Student: The target is a LytR/AlgR family response regulator transcription factor from Saccharicrinis fermentans: MNTEKVLLKNETCIKQVRYSDITHISICGDCSTFMLNDTSSFSLSKSLNEISKKLPDYFIRVNRNYIINSEHIQEFRYKSRKITLEGNITFTVSHRNLKLVKDTLSAISFNL

The starting nanobody, numbered sequentially, is: EVQLVESGGGLVQAGGSLRLSCVASGITLRDKLLAWYRQPPGNERDWVATIYRDRTVYADSVKGRFTVSRDNAKNTLYLQMNSLEPEDTATYYCWDQSNQIWGQGTLVTVSS

Folding the sequences together gives this model.
């Protein structure tokens, strides 16, 4: 039910997207790339740390390279440390972040 | 330059109460996902409680005895600890999910 929108802008483009349309954000060289449901992407020159501060807290940092939208999670397998998003996109949670990611997802989940 | 500073720890008799504070600077705590963790001597850091918007969630071991709250005007996260037990002895840390930062910790010692 989250219909909130965010305006993404870089040096060449402004694009309005819904938070619900963003699946994950990845490092891309000196940039960060927003990946959308429709497989399109948008890159801007901010770090994942900077981006994380401005996103809703259900966007979870899983390792140095990725922030995921927890509302797109289909499965989290603890032993393999793998999170699978809608569309069968899979991410590995770093050993360092595993406990925090588990605790955070449990806290924001309804009725685990 | 974001910092979280915990305070309010100390020595307390079993059955007693303490209120811990976590004061933030460089960030606003309003509507953030914030958590309390604790690290008992010689053990790993364990989750205690999380506050996110208007939801609070507690570890089973503290449910009914501990209350997490937030004062937006003072930019401070609180942990009210009642009916303390020797097993509650630990260094207590606050954590901010969006910035991925920890406080320095405050020691709570519960004596029999």
């Amino acid at each position: 039910m989250n219909t909130e929108k965010v305006l993404l802008k870089n040096e060449t483009c402004i694009k309005q997207v819904r938070y619900s349309d963003i699946t994950h954000i990845s490092i891309c060289g000196d940039c960060s790339t927003f990946m959308l449901n429709d497989t399109s992407s948008f890159s801007l020159s901010k770090s994942l740390n900077e981006i994380s501060k401005k996103l809703p807290d259900y966007f979870i940092r899983v390792n140095r390279n990725y922030i995921i939208n927890s509302e797109h999670i289909q499965e989290f397998r603890y032993k393999s440390r793998k999170i699978t998003l809608e569309g069968n996109i899979t991410f590995t949670v770093s050993h360092r972040n595993l406990k925090l990611v588990k605790d955070t997802l449990s806290a924001i989940s309804f009725n685990l | 330059e974001v910092q979280l500073v915990e305070s309010g720890g100390g020595l307390v008799q079993a059955g007693g109460s303490l209120r811990l504070s976590c004061v933030a600077s460089g960030i606003t705590l309003r509507d953030k996902l914030l958590a309390w963790y604790r690290q008992p001597p010689g053990n790993e850091r364990d989750w205690v409680a999380t506050i996110y918007r208007d939801r609070t969630v507690y570890a089973d071991s503290v449910k009914g005895r501990f209350t997490v709250s937030r004062d937006n005007a003072k930019n401070t996260l609180y942990l009210q600890m009642n009916s303390l037990e020797p097993e509650d002895t630990a260094t207590y840390y606050c954590w901010d999910q969006s910035n991925q930062i920890w406080g320095q910790g405050t020691l709570v010692t519960v004596s029999s």

Every structure and binding change here is computed rather than measured.

The first candidate is T50K+Y52R+S98W. Binder T50 rests on target A107, Y52 on target D57 and I108, and S98's backbone hydrogen-bonds to target S52. Help or hindrance?

Tutor: A major hindrance, as predicted, with no reliable pose left. Charges beside nonpolar A107 and I108 may fit poorly, as may the bulky tryptophan.

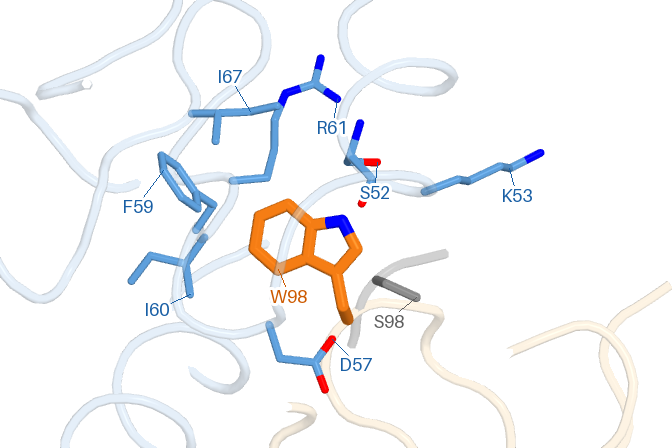
S98W near target S52, K53 and R61, with the old side chain gray, the new orange and target residues blue. Throughout, dashed lines are the polar contacts of just the one model drawn; the text goes by what most predictions agree on, which may be fewer bonds.

Student: In L33Y+W95I, CDR1's L33 touches target D57, T104 and I108, and CDR3's W95 lies against target L100. Is affinity likely to rise or fall?

Tutor: Likely to fall sharply, and the docking becomes uncertain. Tyrosine may crowd its site, while isoleucine may cover less of L100.

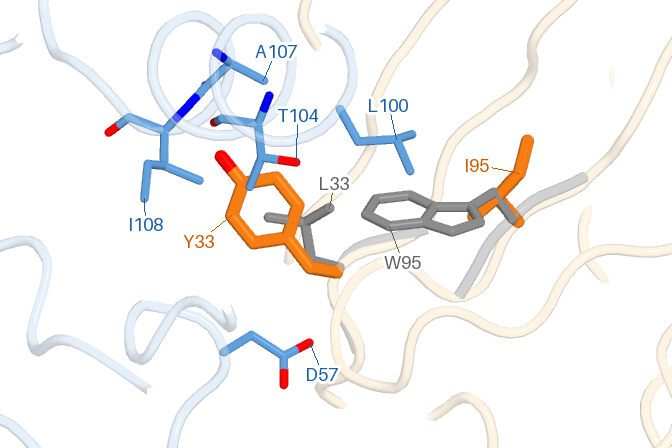
L33Y+W95I overlaid on the reference pose, near target D57, L100 and T104.

Student: K32P+L33I changes that leucine and its neighbor, which grazes target K53 and D57. Is that bad news for binding?

Tutor: Very bad news in the prediction, which finds no convincing arrangement. Proline and a beta-branched residue both restrict the backbone, possibly distorting CDR1.

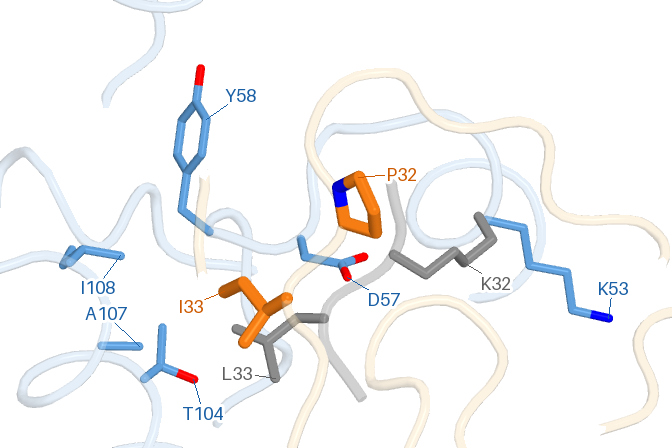
K32P+L33I near target K53, D57 and T104.

Student: Y52F+Q97R alters the CDR2 ring against target D57 and I108, and the CDR3 glutamine bonded to D57's backbone. Does binding get worse or better?

Tutor: Much worse, most likely, with no dependable pose. Arginine is the bigger chemical change, but either swap could be responsible.

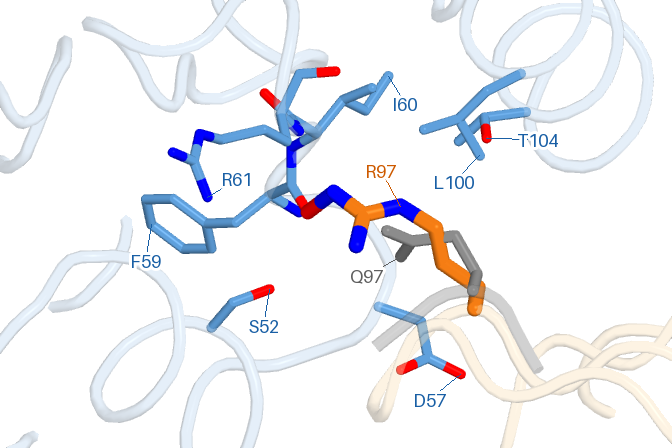
Q97R near target D57, I60 and R61.

Student: Y52D+N99K replaces the same ring and the asparagine against target K53. Stronger or weaker?

Tutor: Far weaker, the model suggests, and it cannot place the binder confidently. Each swap could bring like charges together, aspartate by target D57 and lysine by target K53.

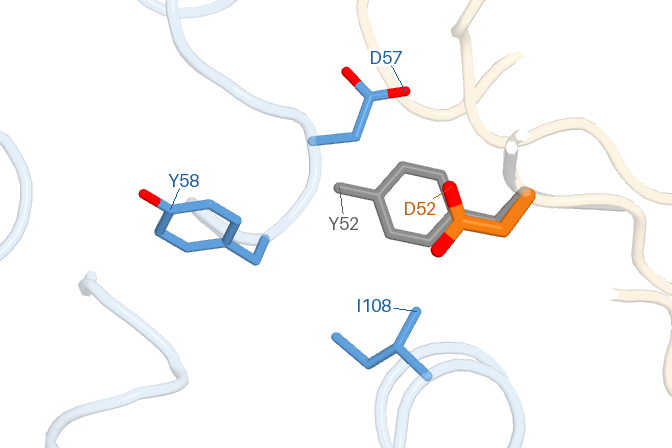
Y52D overlaid on the reference pose, near target D57, Y58 and I108.

Student: R30S+Y52F pairs that tyrosine with a CDR1 arginine lacking any steady target contact. Tighter or looser than the reference?

Tutor: Predicted tighter, so it becomes the reference. F52 adds target Y58 to its packing, while S30 makes no steady contact. Binder R53 gains a salt bridge to target D57, K32 bonds to target K53's backbone, and Q97 meets target I60, although L33 and Q97 lose their bonds to D57. The tyrosine hydroxyl looks dispensable, which points to Q97R in the earlier pairing.

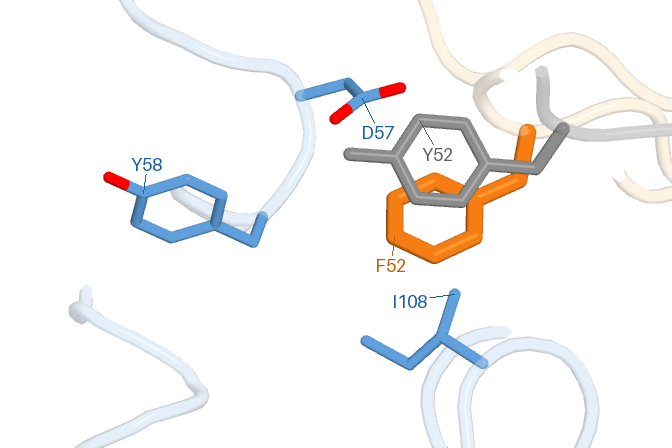
Y52F near target D57, Y58 and I108.

Student: What is your verdict on L33N+W95M+Q97W? Binder L33 now rests on target T104 and W95 on L100, while Q97 touches target I60 and bonds to R61's backbone.

Tutor: A large predicted hindrance, without a trustworthy pose. Nonpolar packing may thin at 33 and 95, and tryptophan may overfill 97.

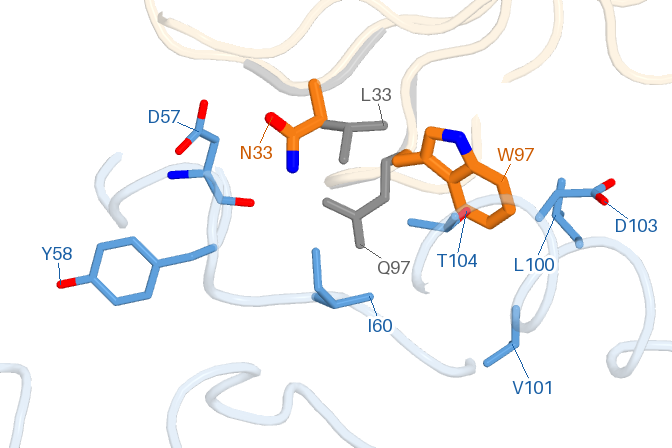
L33N+Q97W overlaid on the reference pose, near target I60, L100 and T104.

Student: L33F+R53S+W95N revisits the residues on target T104 and L100, and replaces CDR2's R53, which salt-bridges target D57 and E71. Does it gain or lose affinity?

Tutor: It is expected to lose a great deal, and no clear binding mode remains. Crowding at 33, lost salt bridges or an uncovered L100 could each explain it.

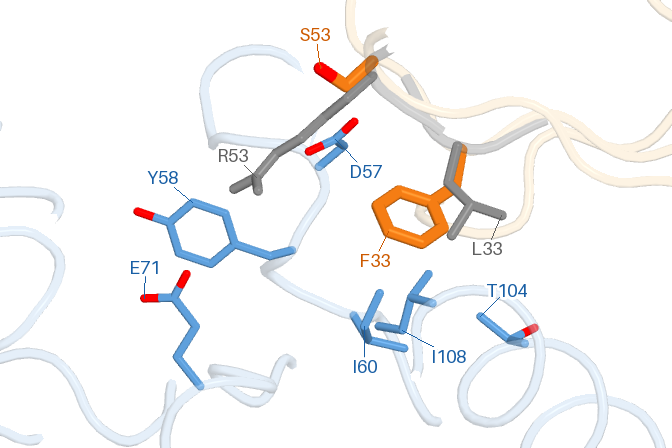
L33F+R53S overlaid on the reference pose, near target D57, E71 and T104.

Student: R53S+V57A+Q97N shortens that arginine, a CDR2 valine brushing target A107, and the glutamine on target I60 and R61. Bad news?

Tutor: No, the prediction is good news, and all three carry forward. S53 hydrogen-bonds to target D57, A57 settles on target A107, and N97 keeps the bond to target R61's backbone. Binder R45 and Q100 gain contacts with target K99 and N63 respectively, while Y37 loses its bond to target D103. Shorter side chains may allow closer seating, and R53's salt bridges appear unnecessary.

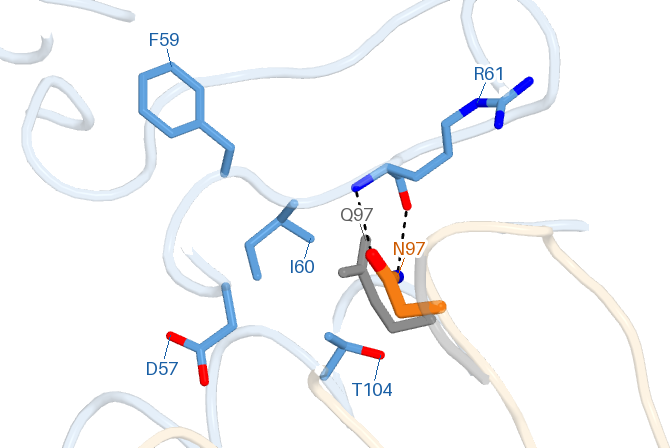
Q97N near target F59, I60 and R61.

Student: With L33V+F52I, the binder residues on target T104 and I108 change. Worse or better?

Tutor: Probably far worse, with the pose unresolved. Both stay hydrophobic, so reduced reach or branching near the backbone may matter.

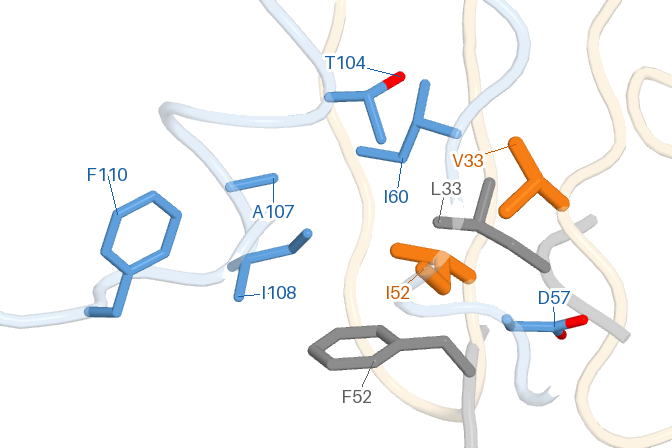
L33V+F52I near target T104, A107 and I108.

Student: L33K+T50A changes that leucine and the CDR2 threonine on target A107. Is this a stronger or weaker candidate?

Tutor: Much weaker, it seems, as no credible complex is predicted. Lysine may bury a charge, and alanine may leave a gap.

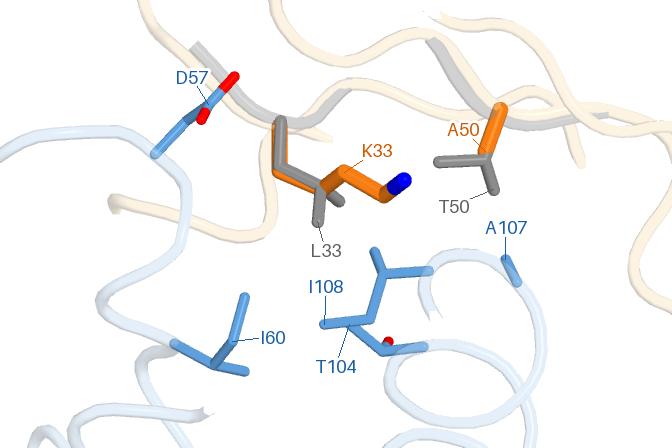
L33K+T50A overlaid on the reference pose, near target T104 and A107.

Student: In F52M+T56N, the binder's ring sits on target I108, and its CDR2 threonine has no lasting contact. Tighter or looser?

Tutor: Modelled as tighter, making this the reference. M52 lies against target D57, Y58 and I108, while N56 still has no steady partner. Flexible, nonpolar methionine plausibly follows this surface well, though its effect isn't isolated.

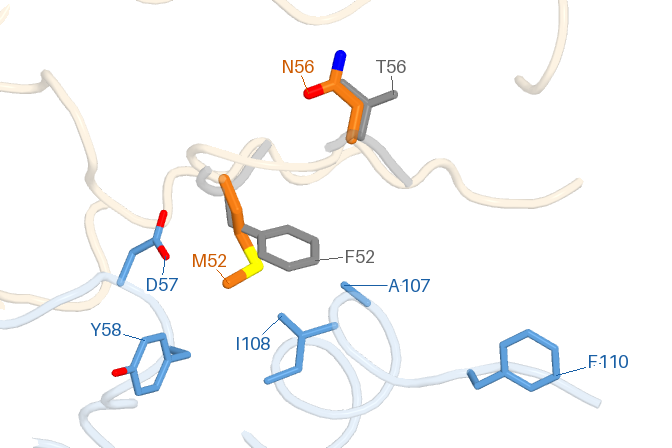
F52M+T56N near target D57, Y58 and I108.

Student: For S53N+N99G, binder S53 hydrogen-bonds to target D57, and N99 only skims target N49 and R61. Help, hindrance or neither?

Tutor: Neither, by the prediction, so the reference stays. N53 keeps only the backbone bond to D57, and G99 skims target R61 and R64. Binder S98 gains packing on target S52, while K32 loses some contact with target S52 and K53. Neither old side chain seems essential.

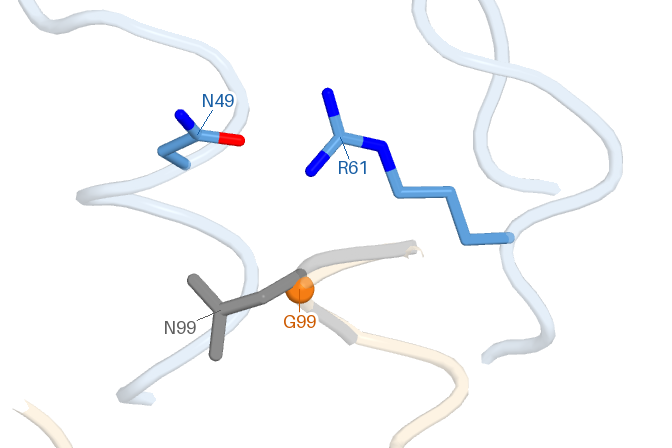
N99G near target N49 and R61.

Student: I27F+N97G changes a CDR1 residue with no stable target contact and the asparagine bonded to target R61's backbone. Would affinity rise or fall?

Tutor: A steep fall is expected, with no settled pose. Glycine may forfeit that bond and loosen CDR3, or phenylalanine may disturb CDR1.

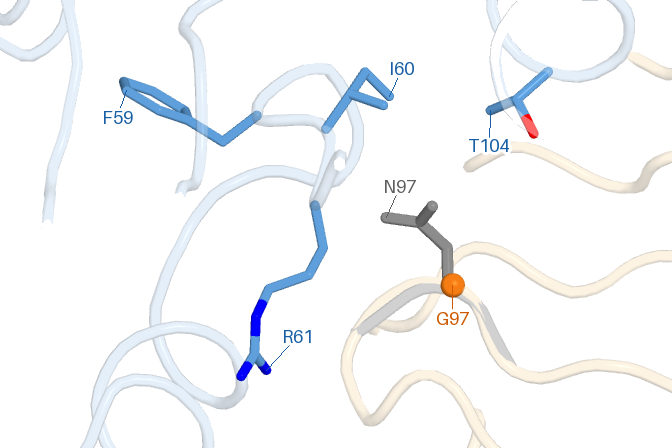
N97G overlaid on the reference pose, near target F59, I60 and R61.

Student: L33M+S98D replaces the leucine on target T104 and the serine whose backbone bonds to target S52 and R61. Is it bad news?

Tutor: Yes, predicted binding drops heavily and the placement is unreliable. Methionine is a mild change and aspartate could keep backbone bonds, so the contacts don't explain this.

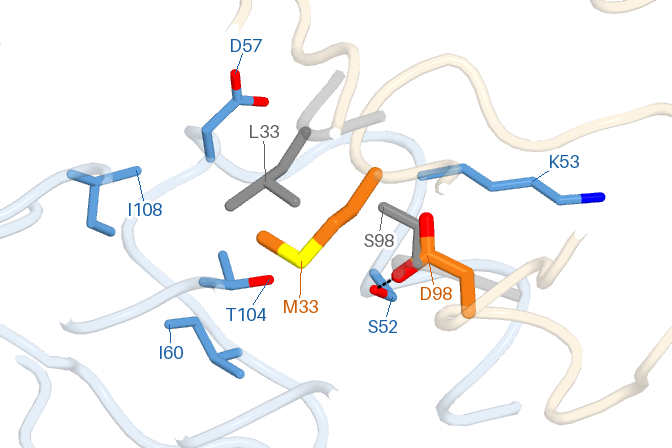
L33M+S98D near target S52, K53 and T104.

Student: N97Y+N99I+Q100E reworks CDR3. Binder N97 and Q100 bond to target R61's backbone, Q100 also touches target N63, and N99 is peripheral. Worse or better?

Tutor: Far worse, most likely, with no firm pose. Tyrosine may be too large, and glutamate lacks the amide hydrogens to donate to a backbone carbonyl.

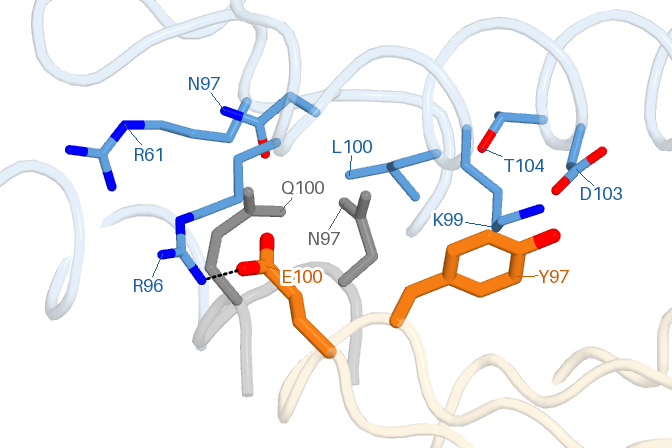
N97Y+Q100E near target R61, L100 and D103.

Student: L33R+Q100G alters the leucine on target T104 and the glutamine on target R61 and N63. Tighter or looser than the reference?

Tutor: Predicted much looser, with no well-defined docking. Arginine may not suit a nonpolar contact, and glycine removes the glutamine's grip.

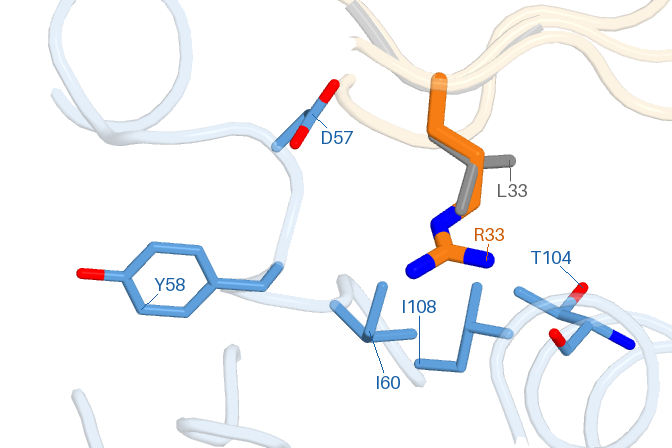
L33R overlaid on the reference pose, near target D57, I60 and T104.

Student: Which design is best overall, and what does this target want?

Tutor: The best carries R30S+Y52M+R53S+T56N+V57A+Q97N, with a confident predicted interface and far better predicted binding than the start: EVQLVESGGGLVQAGGSLRLSCVASGITLSDKLLAWYRQPPGNERDWVATIMSDRNAYADSVKGRFTVSRDNAKNTLYLQMNSLEPEDTATYYCWDNSNQIWGQGTLVTVSS

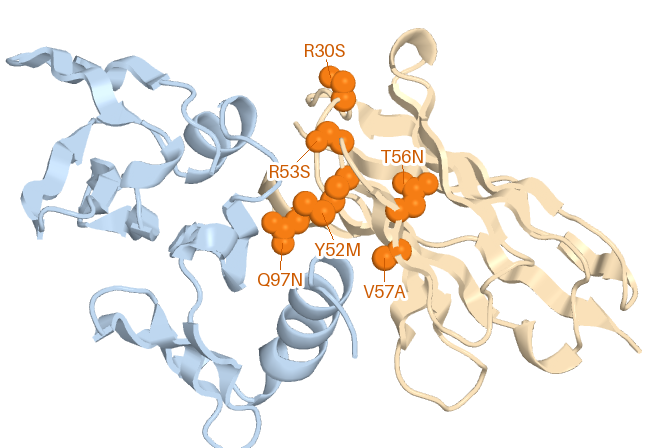
The whole final complex, target pale blue and binder pale orange, with side chains that differ from the start as orange spheres.

The predictions favor close packing along the target's helix from L100 to I108. Binder W95, W102 and Y37 cover L100, L33 meets T104, and W47, T50 and a small A57 meet A107. At binder 52, methionine or phenylalanine suits target Y58 and I108.

Around that patch they favor neutral hydrogen bonding: a short polar residue at binder 53 for target D57, and the amides N97 and Q100 for target R61's backbone. Binder K32 and S98 hold target S52, and framework D46 salt-bridges target K99.

They argue for keeping binder L33 and W95, and for avoiding charge at 52 and either bulk or glycine at 97. Those swaps always come with others, so the warnings rest on patterns across candidates rather than on isolated effects.